Biochemist: An isoleucine on a glutamate-bearing helix marks this site on an MmcQ/YjbR family DNA-binding protein.

Target: MTLFDRKTFDRVLGEWPGVRFVDQWDSHVAKVGDKVFAVLGEREDWRLVVKCSEESFEILTSLEGIAQAPYFAKRKWISIGDHSPLEQEELEHYVRRSYELVAAGLTKKLRGELGIVIDNAPRL

Starting nanobody: EVQLVESGGGLVQTGDSLRLSCAASGSTRGILVMAWFRQAPGKQRELVARVNYLDVKEYADFAKVRFTISRDTAKQTVYLQMSSLRPEDTAVYYCAVLSRVTIYWGQGTQVTVSS

Co-folded model of the target and the binder:
């Protein structure tokens, strides 16, 4: 089972501090501190949308099934299709990185209130 | 897990050619993408060229006429053949490799093109 399965998506992401889920835009959306960090939706295929670094964007979009997310231009968001070569471990990694990138943009006070600790992301 | 060694940089004249090499060693079986980036003084690091595990190659606009990316899968080495070099190509060139969950970076190799 992979993150393209809603139950797996909720189980894996739901263990992280401050994570909430909402269905909107015909998609299943994960938020931290009211900010989106992952979107699971079905169009032609199941797709997982996450935020990434500029360098990851340039490297990952070289792979089949991975492209810039349509409405997230310039914010380094990618859409990962279920036919991409990324396996469950890689998918979990990039979703976790998205959570960390988005959570790093929250105030220190809010991260503290939500119990968020970001060990491998630089504080500005 | 993966170590990258770039080589082939140096000081050359306008119009010269150079071939950069980046050898990947260690746990290399999971390599999905190999790429070259460059960073000129005072500029942001930018993609030059990338090649994925299916040998699909893509180039930045400035590179697609003068530069060729290639790889040797047996040696897990990626190359950047640069021709008709110009002073604006002066930069530190970095190898980057996506292996499983991690993007690994080389230390960079300086390319200096004099007029």
């Amino acid at each position: 089972m992979t993150l393209f399965d809603r139950k797996t998506f909720d189980r894996v992401l739901g263990e992280w501090p401050g994570v909430r889920f909402v269905d909107q835009w015909d998609s299943h959306v994960a938020k931290v501190g009211d900010k989106v960090f992952a979107v699971l939706g079905e169009r032609e295929d199941w797709r997982l949308v996450v935020k990434c670094s500029e360098e990851s964007f340039e490297i990952l979009t070289s792979l089949e099934g991975i492209a810039q997310a349509p409405y997230f231009a310039k914010r380094k968001w990618i859409s990962i299709g279920d036919h991409s070569p990324l396996e469950q471990e890689e998918l979990e990694h990039y979703v976790r990185r998205s959570y960390e990138l988005v959570a790093a943009g929250l105030t220190k006070k809010l991260r503290g209130e939500l119990g968020i600790v970001i060990d491998n992301a630089p504080r500005l | 897990e993966v170590q990258l060694v770039e080589s082939g940089g140096g000081l050359v004249q306008t119009g010269d050619s150079l071939r950069l090499s980046c050898a990947a060693s260690g746990s290399t079986r999971g390599i999905l993408v190999m790429a070259w980036f460059r960073q000129a003084p005072g500029k942001q690091r930018e993609l030059v060229a990338r090649v994925n595990y299916l040998d699909v190659k893509e180039y930045a606009d400035f590179a697609k006429v003068r530069f060729t990316i290639s790889r040797d899968t047996a040696k897990q080495t990626v190359y950047l053949q640069m021709s008709s070099l110009r002073p604006e190509d002066t930069a530190v060139y970095y190898c980057a490799v996506l292996s499983r969950v991690t993007i690994y970076w080389g230390q960079g190799t300086q390319v200096t093109v004099s007029s």

Structural biologist: Every structure and outcome here is computed, with no experimental confirmation. Numbering runs sequentially along each chain.

Biochemist: Binder Val33 touches target Ile59, Ser62 and Leu63; binder Val101 touches Glu89, Glu90 and His93. After V33L and V101S, does predicted binding go down?

Structural biologist: Yes, sharply. No reliable pose emerges, so contacts cannot explain it.

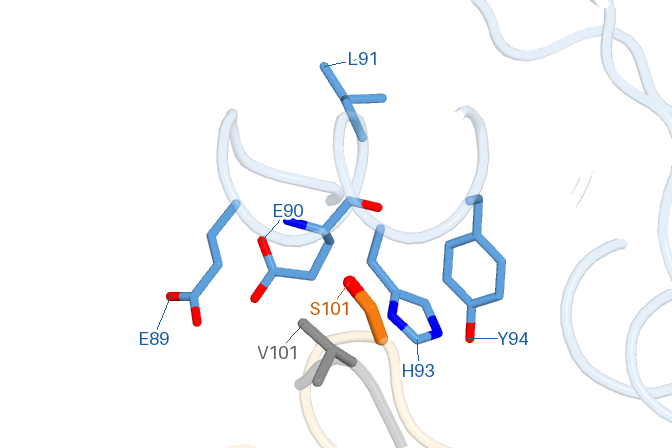
V101S overlaid on the template's pose near target Glu89, Glu90 and His93, with the old side chain gray, the new orange and the target blue. Here and below, any dashes link polar atoms that lie close in one sampled model; the text counts only contacts that most of the models share.

Biochemist: Binder Arg100 salt-bridges target Glu89, beside binder Val101. Any predicted benefit from R100L with V101L?

Structural biologist: None; it's a large liability. Leu100 grazes target Glu90, while Leu101 keeps most of valine's contacts. The lost bridge or the added bulk could be responsible.

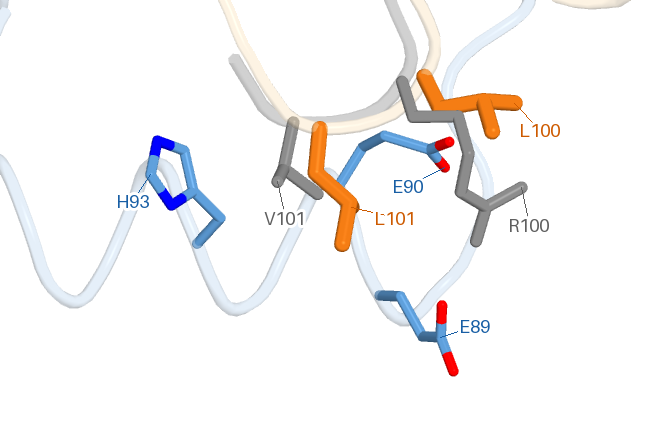
R100L and V101L near target Glu89, Glu90 and His93.

Biochemist: Binder Glu58 brushes target Ser62. Does E58K disrupt modelled association?

Structural biologist: Yes, it does, despite a new salt bridge to the target's own Glu58. Perhaps lysine competes with binder Arg50, already engaged there.

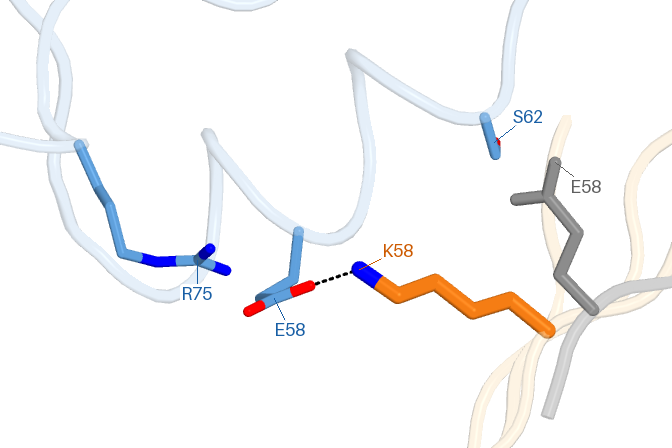
E58K near target Glu58, Ser62 and Arg75.

Biochemist: Say what V33E does to the interaction, replacing the valine against target Ile59 and Leu63.

Structural biologist: It greatly loosens the predicted interaction, leaving no dependable pose. That greasy patch probably cannot accommodate a charge.

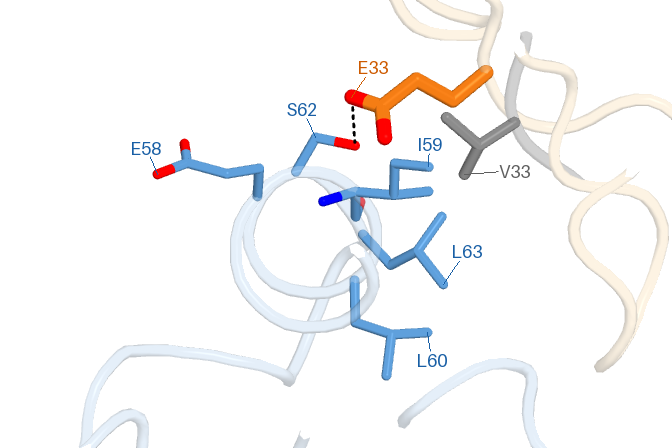
V33E near target Ile59, Ser62 and Leu63.

Biochemist: Binder Tyr53 lies against target Leu63, Glu64 and Pro85, hydrogen-bonding Glu64; binder Thr102 has no steady partner. Is binding gained or reduced with Y53R and T102I?

Structural biologist: Much reduced, in the prediction. The pose is uncertain, though losing the ring's packing is a plausible cause.

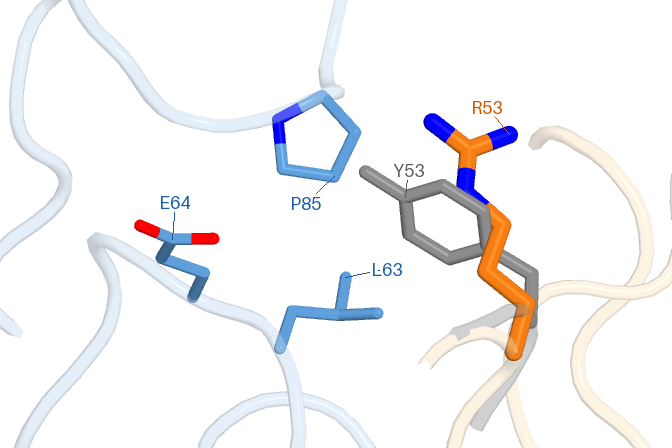
Y53R near target Leu63, Glu64 and Pro85.

Biochemist: Binder Asn52 hydrogen-bonds the backbone of target Ser62, which binder Val33 also touches. Do V33I and N52L tend to improve or spoil binding?

Structural biologist: They spoil predicted binding badly, and no trustworthy pose remains. Leucine's side chain cannot make that bond, and isoleucine may crowd the helix.

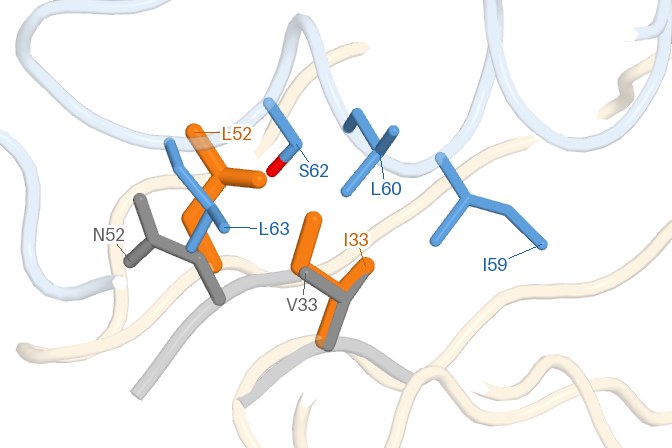
V33I and N52L overlaid on the template's pose near target Ile59, Ser62 and Leu63.

Biochemist: Binder Arg50 hydrogen-bonds target Thr61 and the Glu58 backbone, and touches Ser62; binder Arg100 pairs with Glu89. After R50T and R100G, does predicted binding go down?

Structural biologist: No, it goes up, and this mutant becomes the template. Thr50 rests on target Ser62, as binder Glu58 now does, and Gly100 skims target Glu90 and Tyr94. Polar bonds are lost, so contacts alone don't explain the gain.

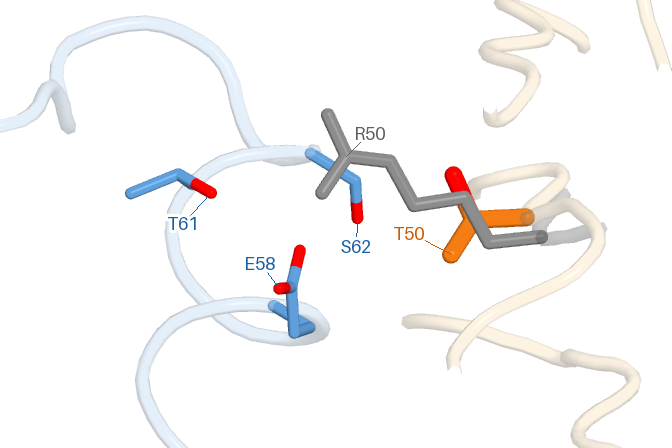
R50T near target Glu58, Thr61 and Ser62.

Biochemist: Binder Glu58 now meets target Ser62, and binder Thr102 grazes Leu124. Any predicted benefit from E58D with T102R?

Structural biologist: No benefit, no harm; the template stays. The shorter Asp58 loses contact and Arg102 still only grazes target Leu124, suggesting neither original side chain contributes much.

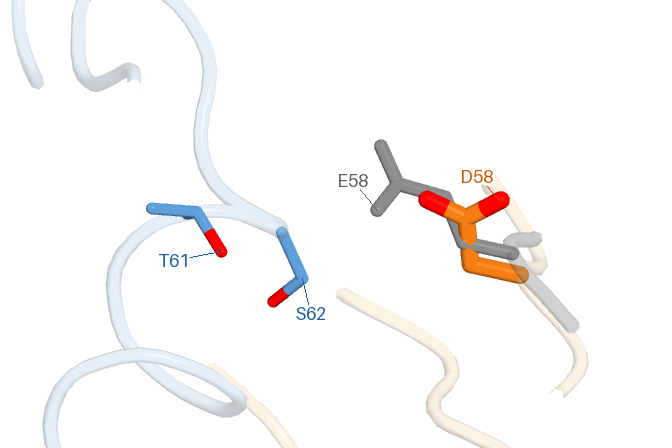
E58D near target Thr61 and Ser62.

Biochemist: Binder Asn52 holds target Ser62's backbone, with binder Thr102 at the margin. Do N52S and T102M disrupt modelled association?

Structural biologist: Yes, severely. Ser52 hardly reaches target Ser62, and Met102 has no stable contact. The missing hydrogen bond is the likelier cause, though it isn't isolated.

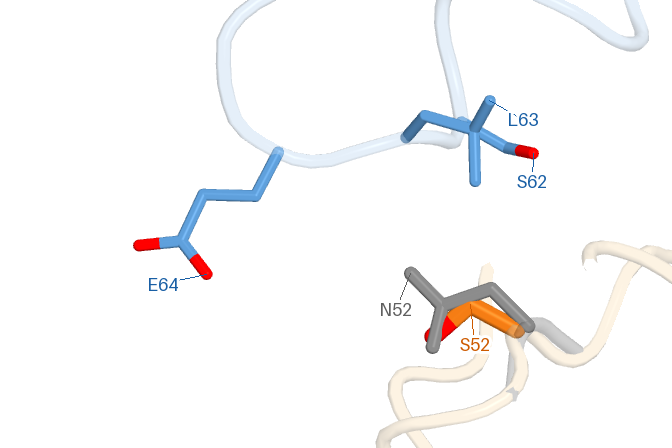
N52S near target Ser62, Leu63 and Glu64.

Biochemist: Binder Gly100 skims target Glu90 and Tyr94. Say what the reversal G100R does.

Structural biologist: Nothing notable; the predicted interaction holds, and the template keeps glycine. Arginine bridges target Glu89 and Glu90, perhaps too exposed to water to matter. That points to R50T as the source of the earlier gain.

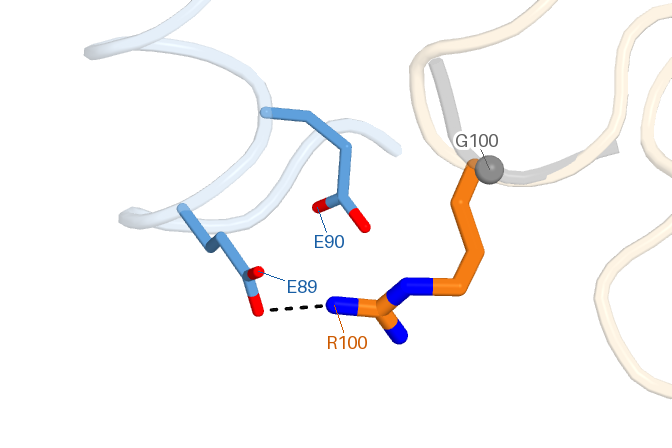
G100R near target Glu89 and Glu90.

Biochemist: Is predicted binding gained or reduced with Y53K, replacing the ring on target Leu63, Glu64 and Pro85?

Structural biologist: Greatly reduced. Lysine finds no steady partner, even with target Glu64 nearby. Opposite charge apparently cannot replace a flat ring and its hydroxyl.

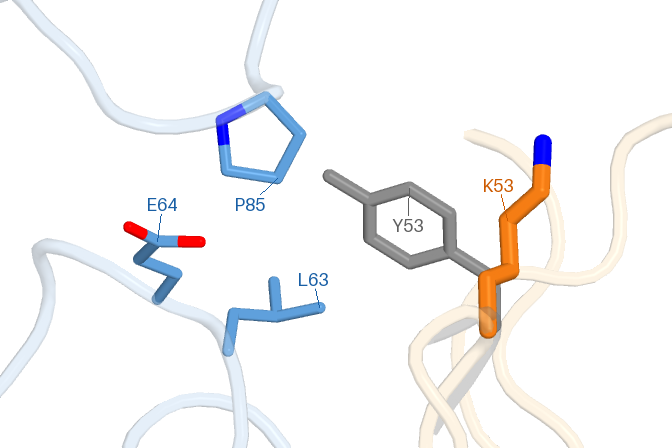
Y53K near target Leu63, Glu64 and Pro85.

Biochemist: Binder Asn52 and Tyr53 hydrogen-bond target Ser62 and Glu64, respectively. Do N52Y and Y53M tend to improve or spoil binding?

Structural biologist: They're predicted to spoil it severely, with no credible pose. Removing both bonding groups probably unseats this loop.

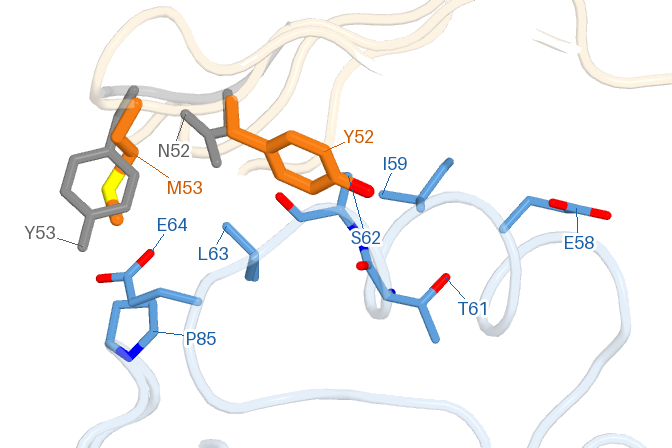
N52Y and Y53M overlaid on the template's pose near target Ser62, Leu63, Glu64 and Pro85.

Biochemist: Take the tyrosine on target Glu64 and the glycine near target Glu90. After Y53K with G100A, does predicted binding go down?

Structural biologist: Yes, steeply. Lys53 again holds nothing, and Ala100 makes only glycine's faint contacts. Y53K alone suffices for such a loss.

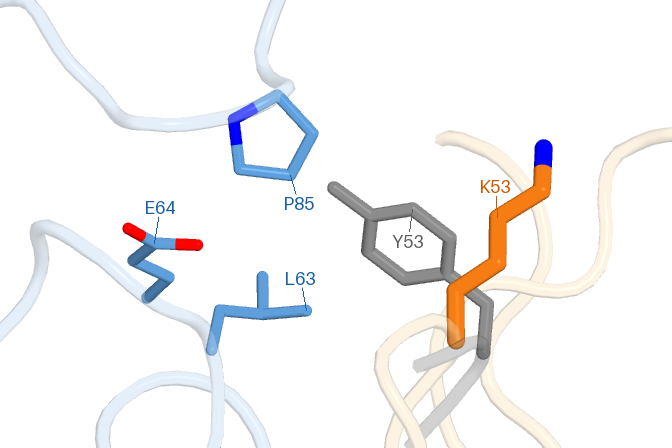
Y53K beside target Leu63, Glu64 and Pro85.

Biochemist: Binder Glu58 rests against target Ser62. Any benefit from E58K on this template?

Structural biologist: Yes, a predicted benefit, and it's carried forward. Lys58 salt-bridges target Glu58 and hydrogen-bonds its backbone and Thr61. Binder Arg50 once made those hydrogen bonds, so the smaller threonine seems to have freed the spot.

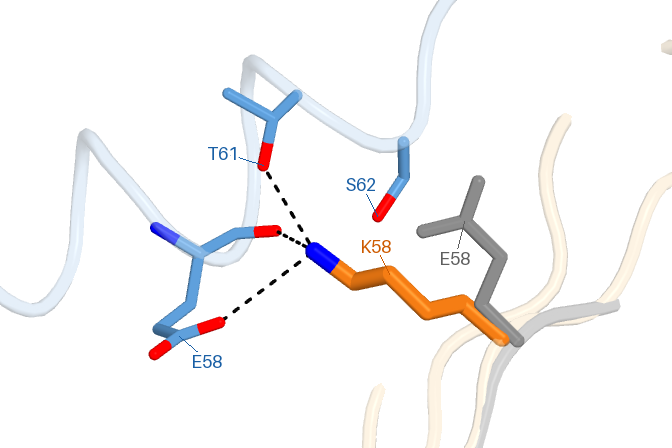
E58K near target Glu58, Thr61 and Ser62.

Biochemist: Binder Leu98 and Ile103 both touch target Ile59. Do L98Y and I103G disrupt modelled association?

Structural biologist: Yes, it's disrupted. Tyr98 keeps target Ile59 and reaches Leu124, but Gly103 loses contact, and binder Phe37 leaves target Glu55 and Glu58. Thinner packing along the helix is the likely cost.

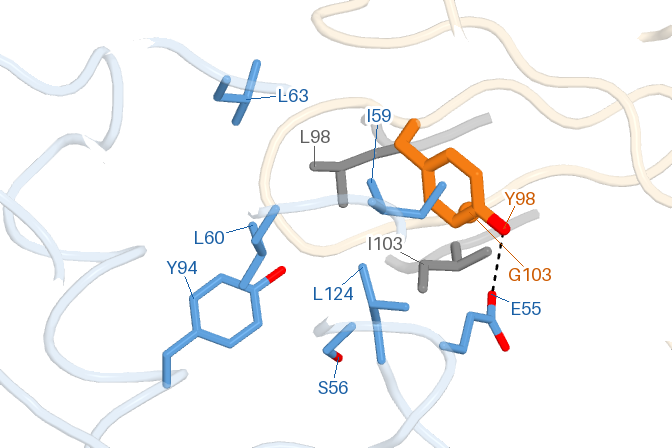
L98Y and I103G near target Glu55, Ile59 and Leu124.

Biochemist: Binder Thr50 sits on target Ser62. Say what T50R does now.

Structural biologist: It greatly loosens the predicted interaction. Arg50 reclaims the hydrogen bonds to target Thr61 and the Glu58 backbone, and binder Lys58 loses both. That supports the idea of two positive side chains competing for one site.

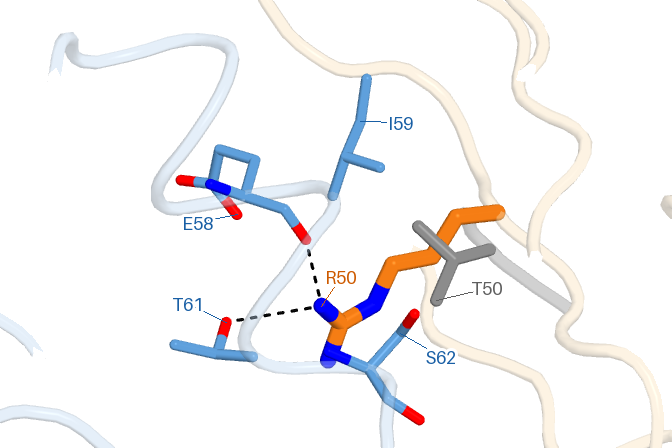
T50R near target Glu58, Thr61 and Ser62.

Biochemist: Binder Gly30 and Asp55 have no steady target contacts. Is predicted binding gained or reduced with G30R and D55A?

Structural biologist: Gained, and both join the template. Arg30 salt-bridges target Glu87 and Glu90 and hydrogen-bonds Pro85's backbone, while Ala55 stays unengaged. Arginine looks responsible, but removing a negative charge near an acidic target may also help.

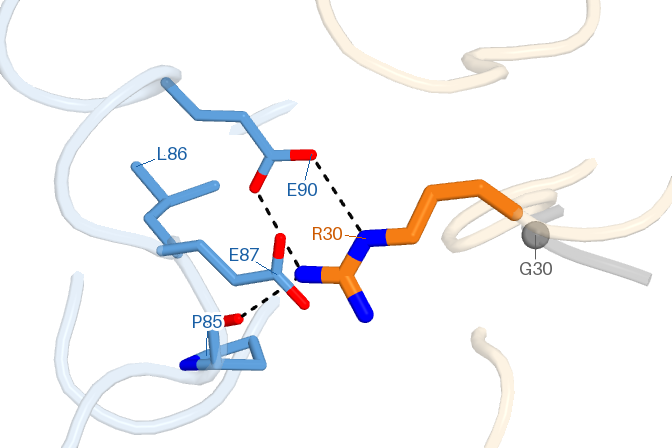
G30R near target Pro85, Glu87 and Glu90.

Biochemist: Binder Leu32 touches target Leu63; binder Val101 touches Glu90, His93 and Tyr94. Do L32I and V101L tend to improve or spoil binding?

Structural biologist: They tend to spoil it, as modelled. Ile32 keeps its partner; Leu101 trades target Tyr94 for Glu89 and makes a backbone hydrogen bond with His93. Shape may matter, but the contacts give no clear explanation.

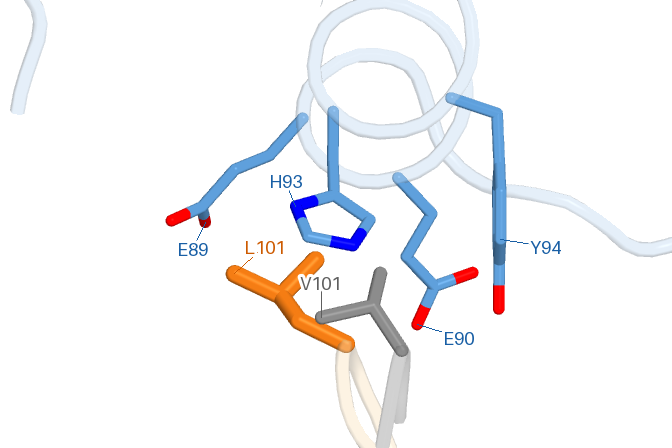
V101L near target Glu89, Glu90, His93 and Tyr94.

Biochemist: Which design comes out best overall?

Structural biologist: The one carrying G30R, R50T, D55A, E58K and R100G. It has a confidently modelled interface and is predicted to bind far better than the start.

Final nanobody: EVQLVESGGGLVQTGDSLRLSCAASGSTRRILVMAWFRQAPGKQRELVATVNYLAVKKYADFAKVRFTISRDTAKQTVYLQMSSLRPEDTAVYYCAVLSGVTIYWGQGTQVTVSS

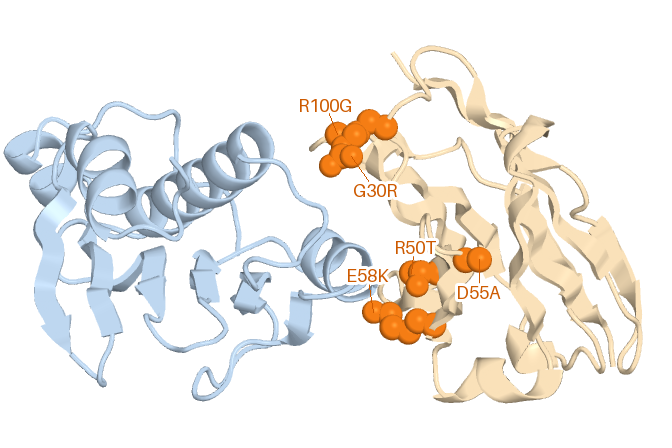
The whole final complex, target pale blue and binder pale orange, with side chains that differ from the start as orange spheres.

Biochemist: So what does this target want from a binder?

Structural biologist: The predictions favor hydrophobic cover over target Ile59 and Leu63, from binder Leu32, Val33, Phe37, Leu98 and Ile103, with a compact Val101 against the neighboring helix. They favor binder Asn52 for its bond to the target backbone and Tyr53 for its ring and hydroxyl.

Positive charge appears most useful where it also makes hydrogen bonds: binder Lys58 at target Glu58 and Thr61, given a small Thr50 beside it, and probably binder Arg30 at target Glu87 and Glu90. Binder position 100 accepts glycine or arginine. In the binder, the predictions argue against burying an acid at 33, replacing Asn52 or Tyr53, and pairing Arg50 with Lys58.